# Editing a nanobody against a DUF4143 protein

The surface covered by this nanobody runs across strands and a helical stretch of a bacterial DUF4143 domain-containing protein, mixing hydrophobic and charged side chains. All structures and binding outcomes here are computed, not measured.

Target: MSYYRTPAGVEIDFIIETAKRRPGSDPRVVAVEVKRAERWDRAWEKALLSLSASAGVKVERMIGVYCGTRAYRFGDVQVWPVADFVKALYGGDVF

Starting binder: DVQLQASGGGSVQAGGSLRLSCVASQNLSYAISVGWYRQVPGSQRERVALIFGDDPEYAGSVEGRFTISRDNAKNSIYLQMNNLKPEDSAVYYCRADYILIYWGQGTQVTVSS

In silico complex, binder last:
């Protein structure tokens, strides 16, 4: 999937499937949690971590996106300012 | 698709210096993180240094001796390695974190006593 949704004023979760699905193997994904907040709340990582623990999918990367200015690393979850996430999308990796 | 080309490895005596370079095929300013990792045969690849956002971080074993830098205008990542020790011998890999993670092909560093 190459699309993501950014409805104004609401929480958006994205699953970016890598293009390399093999028969009989789990889909491989980058999981993205988007929050319309200027401060990141660590409780929001639960959805990402829950998906990462699920059978039937291989989560290669977990990214939280928020409206603040600093990037953070919290274990296996990276938290990015939305400006940096948008720049990374333009880097051609996903589309 | 991003390709990373690593170079600058070689053989040096203990106490010597090397400078590793890594050139990205895409605008490096779009990467949230860049780094250098190393691997000896039979071991897992370990982090040596990274820049996450604007903040450099180093493994304790190399802090004070190695310096990571990036030059976004040249799409390049560097690792200055000073006061090299035999235990620094490894294949060194650059890494760049866009939405997806990309690795360089590796460059061998060999430090003899």
């Amino acid at each position: 999937m190459s699309y993501y949704r950014t409805p104004a004023g609401v929480e958006i979760d994205f699953i970016i499937e890598t293009a390399k699905r093999r028969p009989g193997s789990d889909p491989r994904v980058v999981a993205v949690e988007v929050k319309r907040a200027e401060r990141w709340d660590r409780a929001w990582e639960k959805a990402l971590l829950s998906l990462s623990a699920s059978a039937g999918v291989k989560v290669e990367r977990m990214i939280g996106v928020y409206c603040g200015t600093r990037a953070y690393r919290f274990g296996d979850v990276q938290v990015w300012p939305v400006a940096d996430f948008v720049k990374a999308l333009y880097g051609g990796d996903v589309f | 698709d991003v390709q990373l080309q690593a170079s600058g490895g070689g053989s040096v005596q203990a106490g010597g210096s090397l400078r590793l370079s890594c050139v990205a095929s895409q605008n490096l300013s779009y990467a949230i993180s860049v780094g250098w990792y190393r691997q000896v045969p039979g071991s897992q690849r370990e982090r040596v240094a990274l820049i996450f956002g604007d903040d450099p971080e180093y493994a304790g074993s190399v802090e004070g001796r190695f310096t990571i830098s990036r030059d976004n205008a040249k799409n390049s990542i560097y690792l200055q390695m000073n006061n090299l020790k035999p235990e620094d011998s490894a294949v060194y890999y650059c890494r760049a974190d866009y939405i997806l993670i990309y690795w360089g092909q590796g460059t061998q560093v060999t430090v003899s006593s």

Numbering is sequential along each chain. Edits are to the binder, and the parent is the best design so far.

## Y30D/I32F/F52W

Q: Y30 touches target K87, Y90 and G91; I32 touches target A71, W80 and D84; F52 lies against target A71–R73 and Q78. Does Y30D/I32F/F52W weaken binding?

A: Yes, predicted binding is far weaker, with no reliable pose. Larger rings may crowd the interface, but no edit is tested alone.

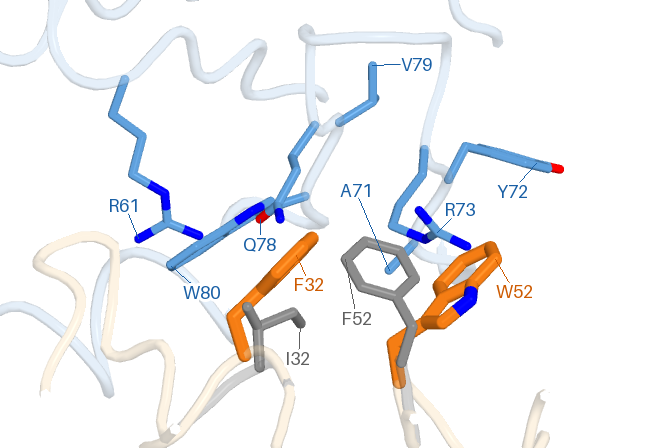
F52W and I32F overlaid on the parent's pose near target R73 and W80, with old side chains gray, new ones orange and target residues blue. The close-ups each come from a single predicted structure, whose polar contacts are dashed; the text follows the consensus of the predictions, so the two can differ.

## Y98L

Q: In CDR3, Y98's backbone hydrogen-bonds to target R61. Assume Y98L is introduced: does binding drop?

A: No, it is predicted to stay level, so the parent stands. Leucine keeps that bond and touches target G91.

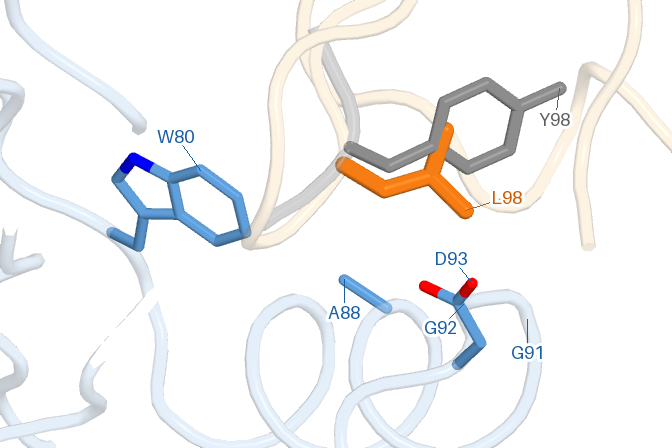
Y98L near target A88 and G91.

## I101S

Q: I101 rests against target R61. Is I101S worth synthesizing for tighter binding?

A: Probably not; predicted binding is about the same. Serine trades packing for a hydrogen bond to R61, while binder R95 nears that like charge.

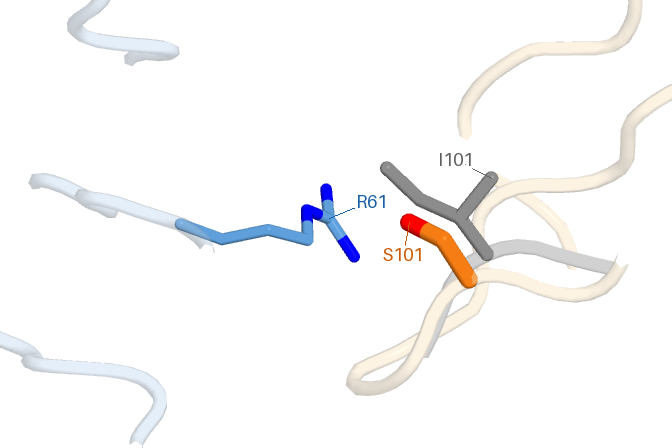
I101S beside target R61.

## Y30V

Q: CDR1's Y30 meets target K87, Y90 and G91. Does Y30V improve on the parent?

A: Yes, predicted binding improves, and this mutant becomes the parent. Valine contacts target K87 and A88, suggesting that a compact hydrophobic group suits the helix.

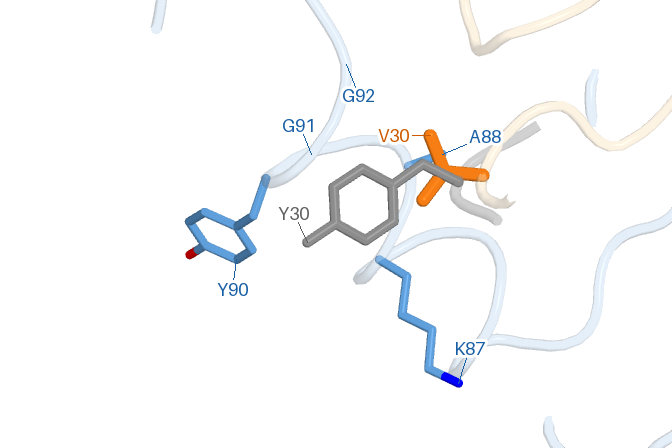
Y30V near target K87 and A88.

## Q26E/L50V/L100I

Q: Q26 grazes target G92 and D93, L50 brushes target R73, and L100 touches target V94. Might Q26E/L50V/L100I weaken binding?

A: Yes, greatly in the prediction, and no credible pose emerges. Glutamate could repel D93, though the edits cannot be separated.

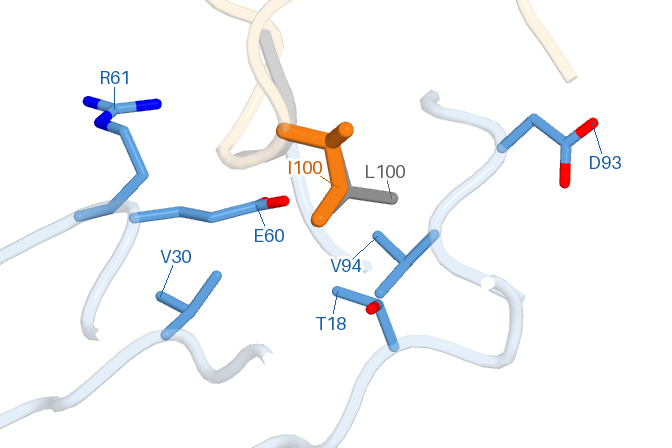
L100I overlaid on the parent's pose near target D93 and V94.

## I32L/G53K/I99V

Q: I32 touches target A71 and W80, G53 has no steady partner, and I99 nestles among target W80, F85, A88, L89 and V94. With I32L/G53K/I99V, does binding drop?

A: No, it is predicted to rise, and all three carry forward. L32 contacts target W80, D84 and A88, while V99 retains F85, A88 and L89. K53 touches target W80, salt-bridges D84 and hydrogen-bonds to T69's backbone. The credit cannot be assigned to one edit.

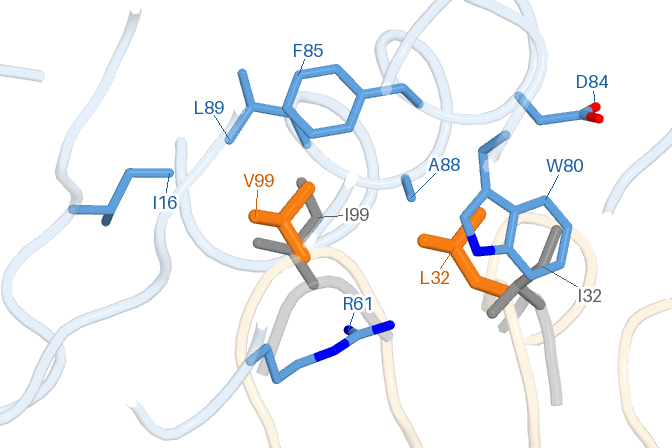
I99V and I32L near target W80, F85 and L89.

## Y98I

Q: Y98 now lies against target A88, G91 and G92. Is Y98I worth making?

A: No, it is expected to bind far worse. Isoleucine keeps A88 and the backbone bond to target R61 but loses both glycines, perhaps because it branches too near the backbone.

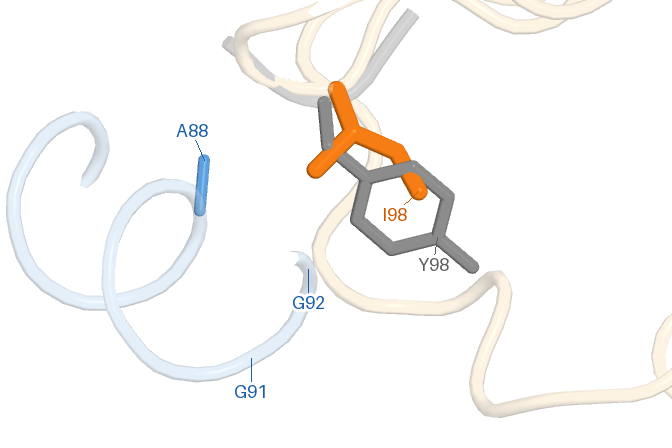
Y98I near target A88, G91 and G92.

## Q26N

Q: Q26 only skims target G91 and G92. Does Q26N improve binding?

A: No, predicted binding is on a par, and Q26 stays. Asparagine hydrogen-bonds to target D93 and G91's backbone, but binder Y102 loses its bond to D93, possibly offsetting the gain.

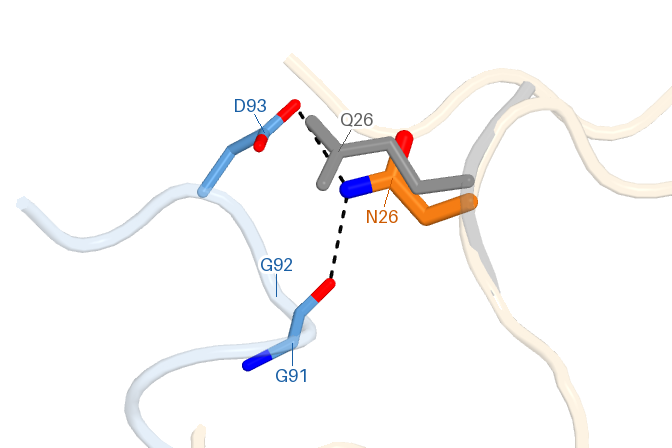
Q26N near target G91 and D93.

## K53S

Q: CDR2's K53 contacts target T69, W80 and D84. Would K53S make a weaker binder?

A: Not weaker, just about equivalent in the model; K53 stays. Serine retains only W80, so the salt bridge and hydrogen bond seem dispensable.

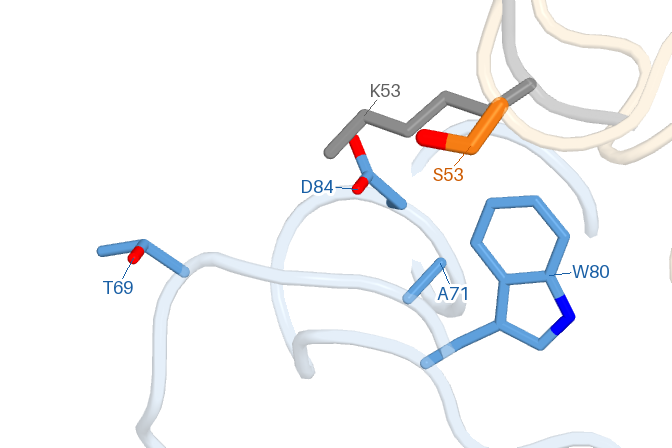
K53S near target W80 and D84.

## V30W/Y98S/V99Y

Q: Binder V30 touches target K87, A88 and G91; Y98 covers target A88, G91 and G92; V99 meets target F85, A88 and L89. Given V30W/Y98S/V99Y, does binding drop?

A: Yes, it is predicted to fall steeply, without a dependable pose. Crowding at 30 or 99 and lost packing at 98 are all plausible causes.

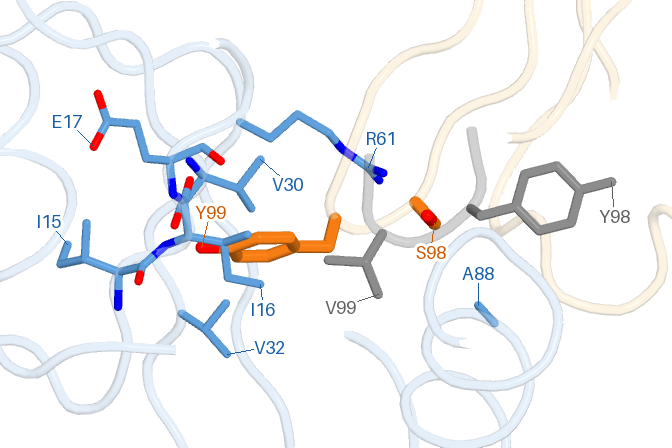
V99Y and Y98S overlaid on the parent's pose near target R61 and A88.

## Y98N

Q: Y98's side chain spans target A88, G91 and G92. Is Y98N worth synthesizing?

A: No, predicted binding is much worse. Asparagine loses both glycines, as isoleucine did, and binder L32 and K53 also shed contacts. It is probably too short and polar.

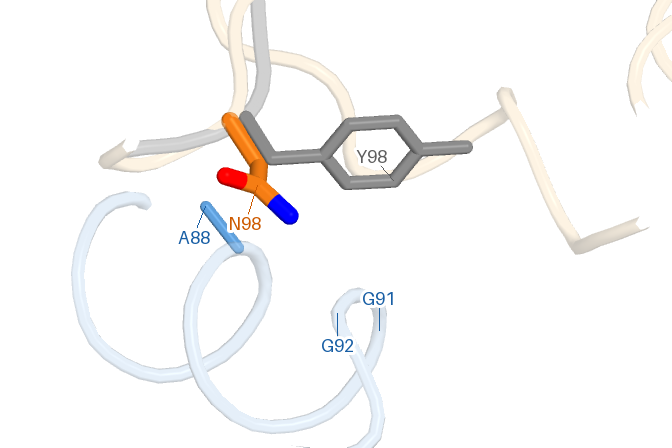
Y98N near target A88, G91 and G92.

## L32S/F52W/K53R

Q: L32, F52 and K53 all touch target W80, and F52 extends to target R73. Does L32S/F52W/K53R beat the parent?

A: No, predicted binding declines sharply, and the pose is uncertain. Disrupted packing around W80 is a possible reason.

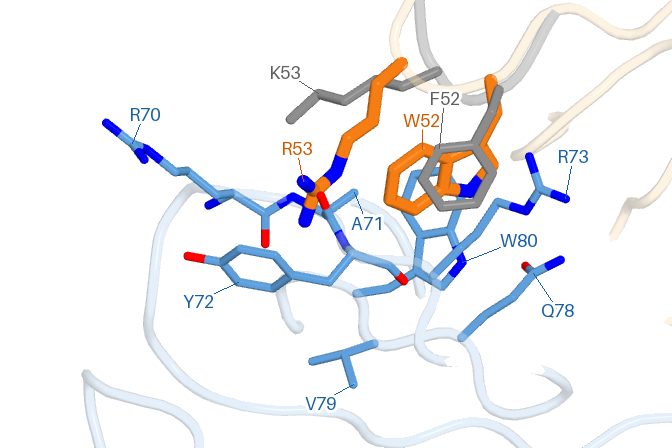
F52W and K53R overlaid on the parent's pose near target R73 and W80.

## I101P

Q: I101 leans on target R61. Does I101P weaken binding?

A: No, predicted binding is stronger, making this the parent. Proline touches target E60 and R61, binder L100 reaches target I16, and binder S33 hydrogen-bonds to target Q78, although K53 loses its polar contacts. Since serine made little difference here, proline may help by shaping the loop.

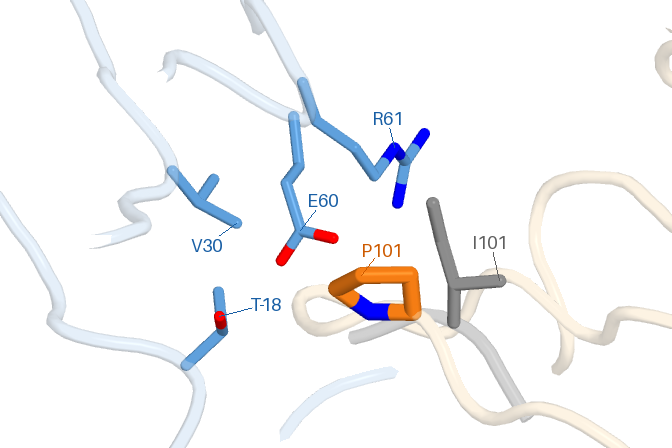
I101P near target E60 and R61.

## N27D/L50N/Y102L

Q: N27 grazes target G91, L50 rests on target R73, and Y102 hydrogen-bonds to target D93. Assume N27D/L50N/Y102L: does binding drop?

A: Yes, a large drop is predicted, with no convincing pose. Leucine cannot make tyrosine's side-chain hydrogen bond, but the other edits may matter too.

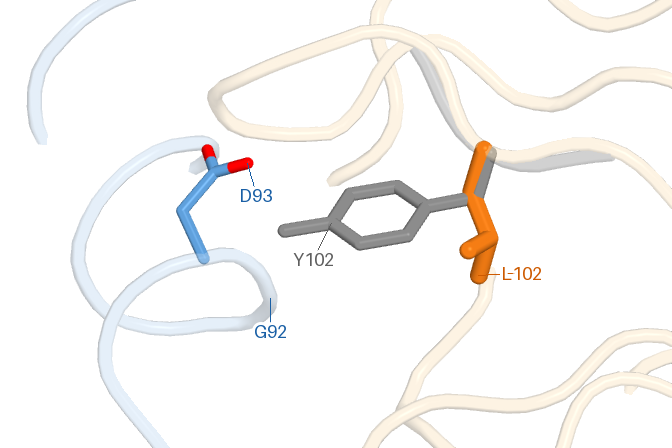
Y102L overlaid on the parent's pose near target D93.

## L32Q/R95N/Y102L

Q: L32 touches target W80, D84 and A88, R95 sits near the like-charged target R61, and Y102 bonds to target D93. Is L32Q/R95N/Y102L worth making?

A: No, it is predicted to bind far worse and has no trustworthy pose. Any relief of repulsion may be outweighed by losses at 32 or 102.

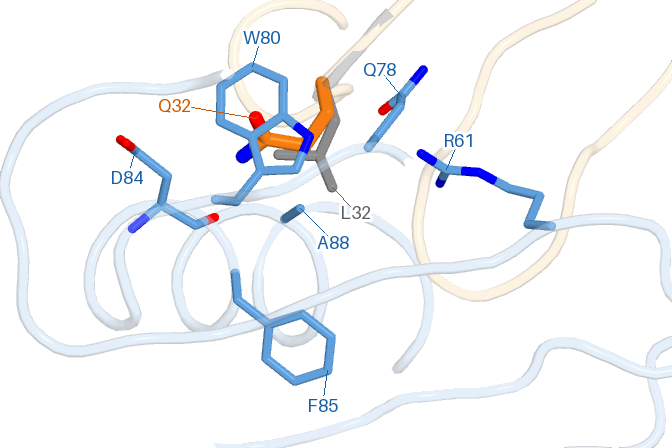
L32Q overlaid on the parent's pose near target W80 and A88.

## Y98F

Q: Y98 currently touches target A88 and G92. Does Y98F improve on the parent?

A: No, predicted binding is comparable, so Y98 stays. Phenylalanine covers target A88, G91 and G92, suggesting that the hydroxyl is unnecessary.

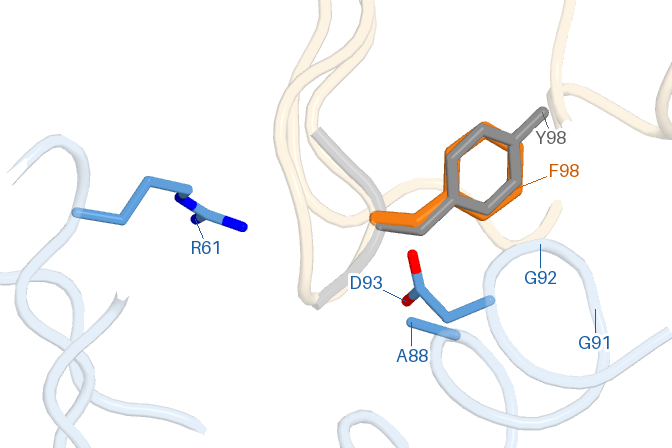
Y98F near target A88, G91 and G92.

## L100H

Q: L100 contacts target I16, V30 and D93, and its backbone bonds to D93. Might L100H weaken binding?

A: Yes, predicted binding is far weaker. The binder adopts a different pose, with histidine against target W80 and hydrogen-bonded to D84. The polar ring probably suits leucine's hydrophobic site poorly.

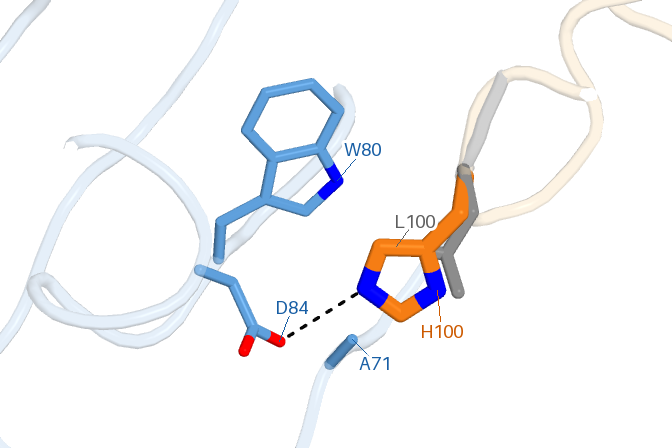
L100H near target W80 and D84, with the parent overlaid on the new pose.

## What this target wants

The best design carries Y30V/I32L/G53K/I99V/I101P. It has a confidently modelled interface and is predicted to bind far better than the start.

Final binder: DVQLQASGGGSVQAGGSLRLSCVASQNLSVALSVGWYRQVPGSQRERVALIFKDDPEYAGSVEGRFTISRDNAKNSIYLQMNNLKPEDSAVYYCRADYVLPYWGQGTQVTVSS

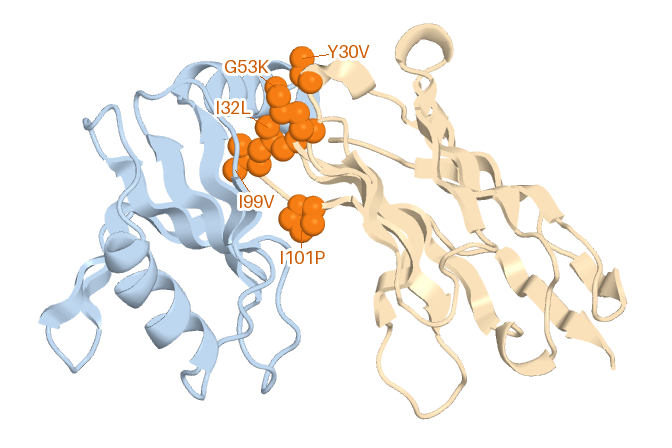
The final complex, with the target pale blue, the binder pale orange and changed side chains as orange spheres.

The predictions favor a CDR3 whose backbone bonds to target R61 and D93, with valine at 99 against target F85 and L89, leucine at 100 against target I16 and V30, and proline at 101. Position 98 appears to need a hydrophobic side chain that can reach the target's G91–G92 stretch: tyrosine and phenylalanine serve, as does leucine in the starting design.

In CDR1, they favor compact valine at 30 against the target helix. The best design also places L32 on target W80, F52 across target A71–R73, E57 in a salt bridge with target R73, and Y102 in a hydrogen bond with target D93, though none is tested alone. Added polar contacts at 26 and 53 seem to offer little.

The predictions argue against isoleucine or asparagine at 98 and histidine at 100. Bulky replacements at 30, 32, 52 or 99, polar ones at 32, and leucine at 102 also warrant caution, but fare poorly only in combinations where the cause remains unresolved.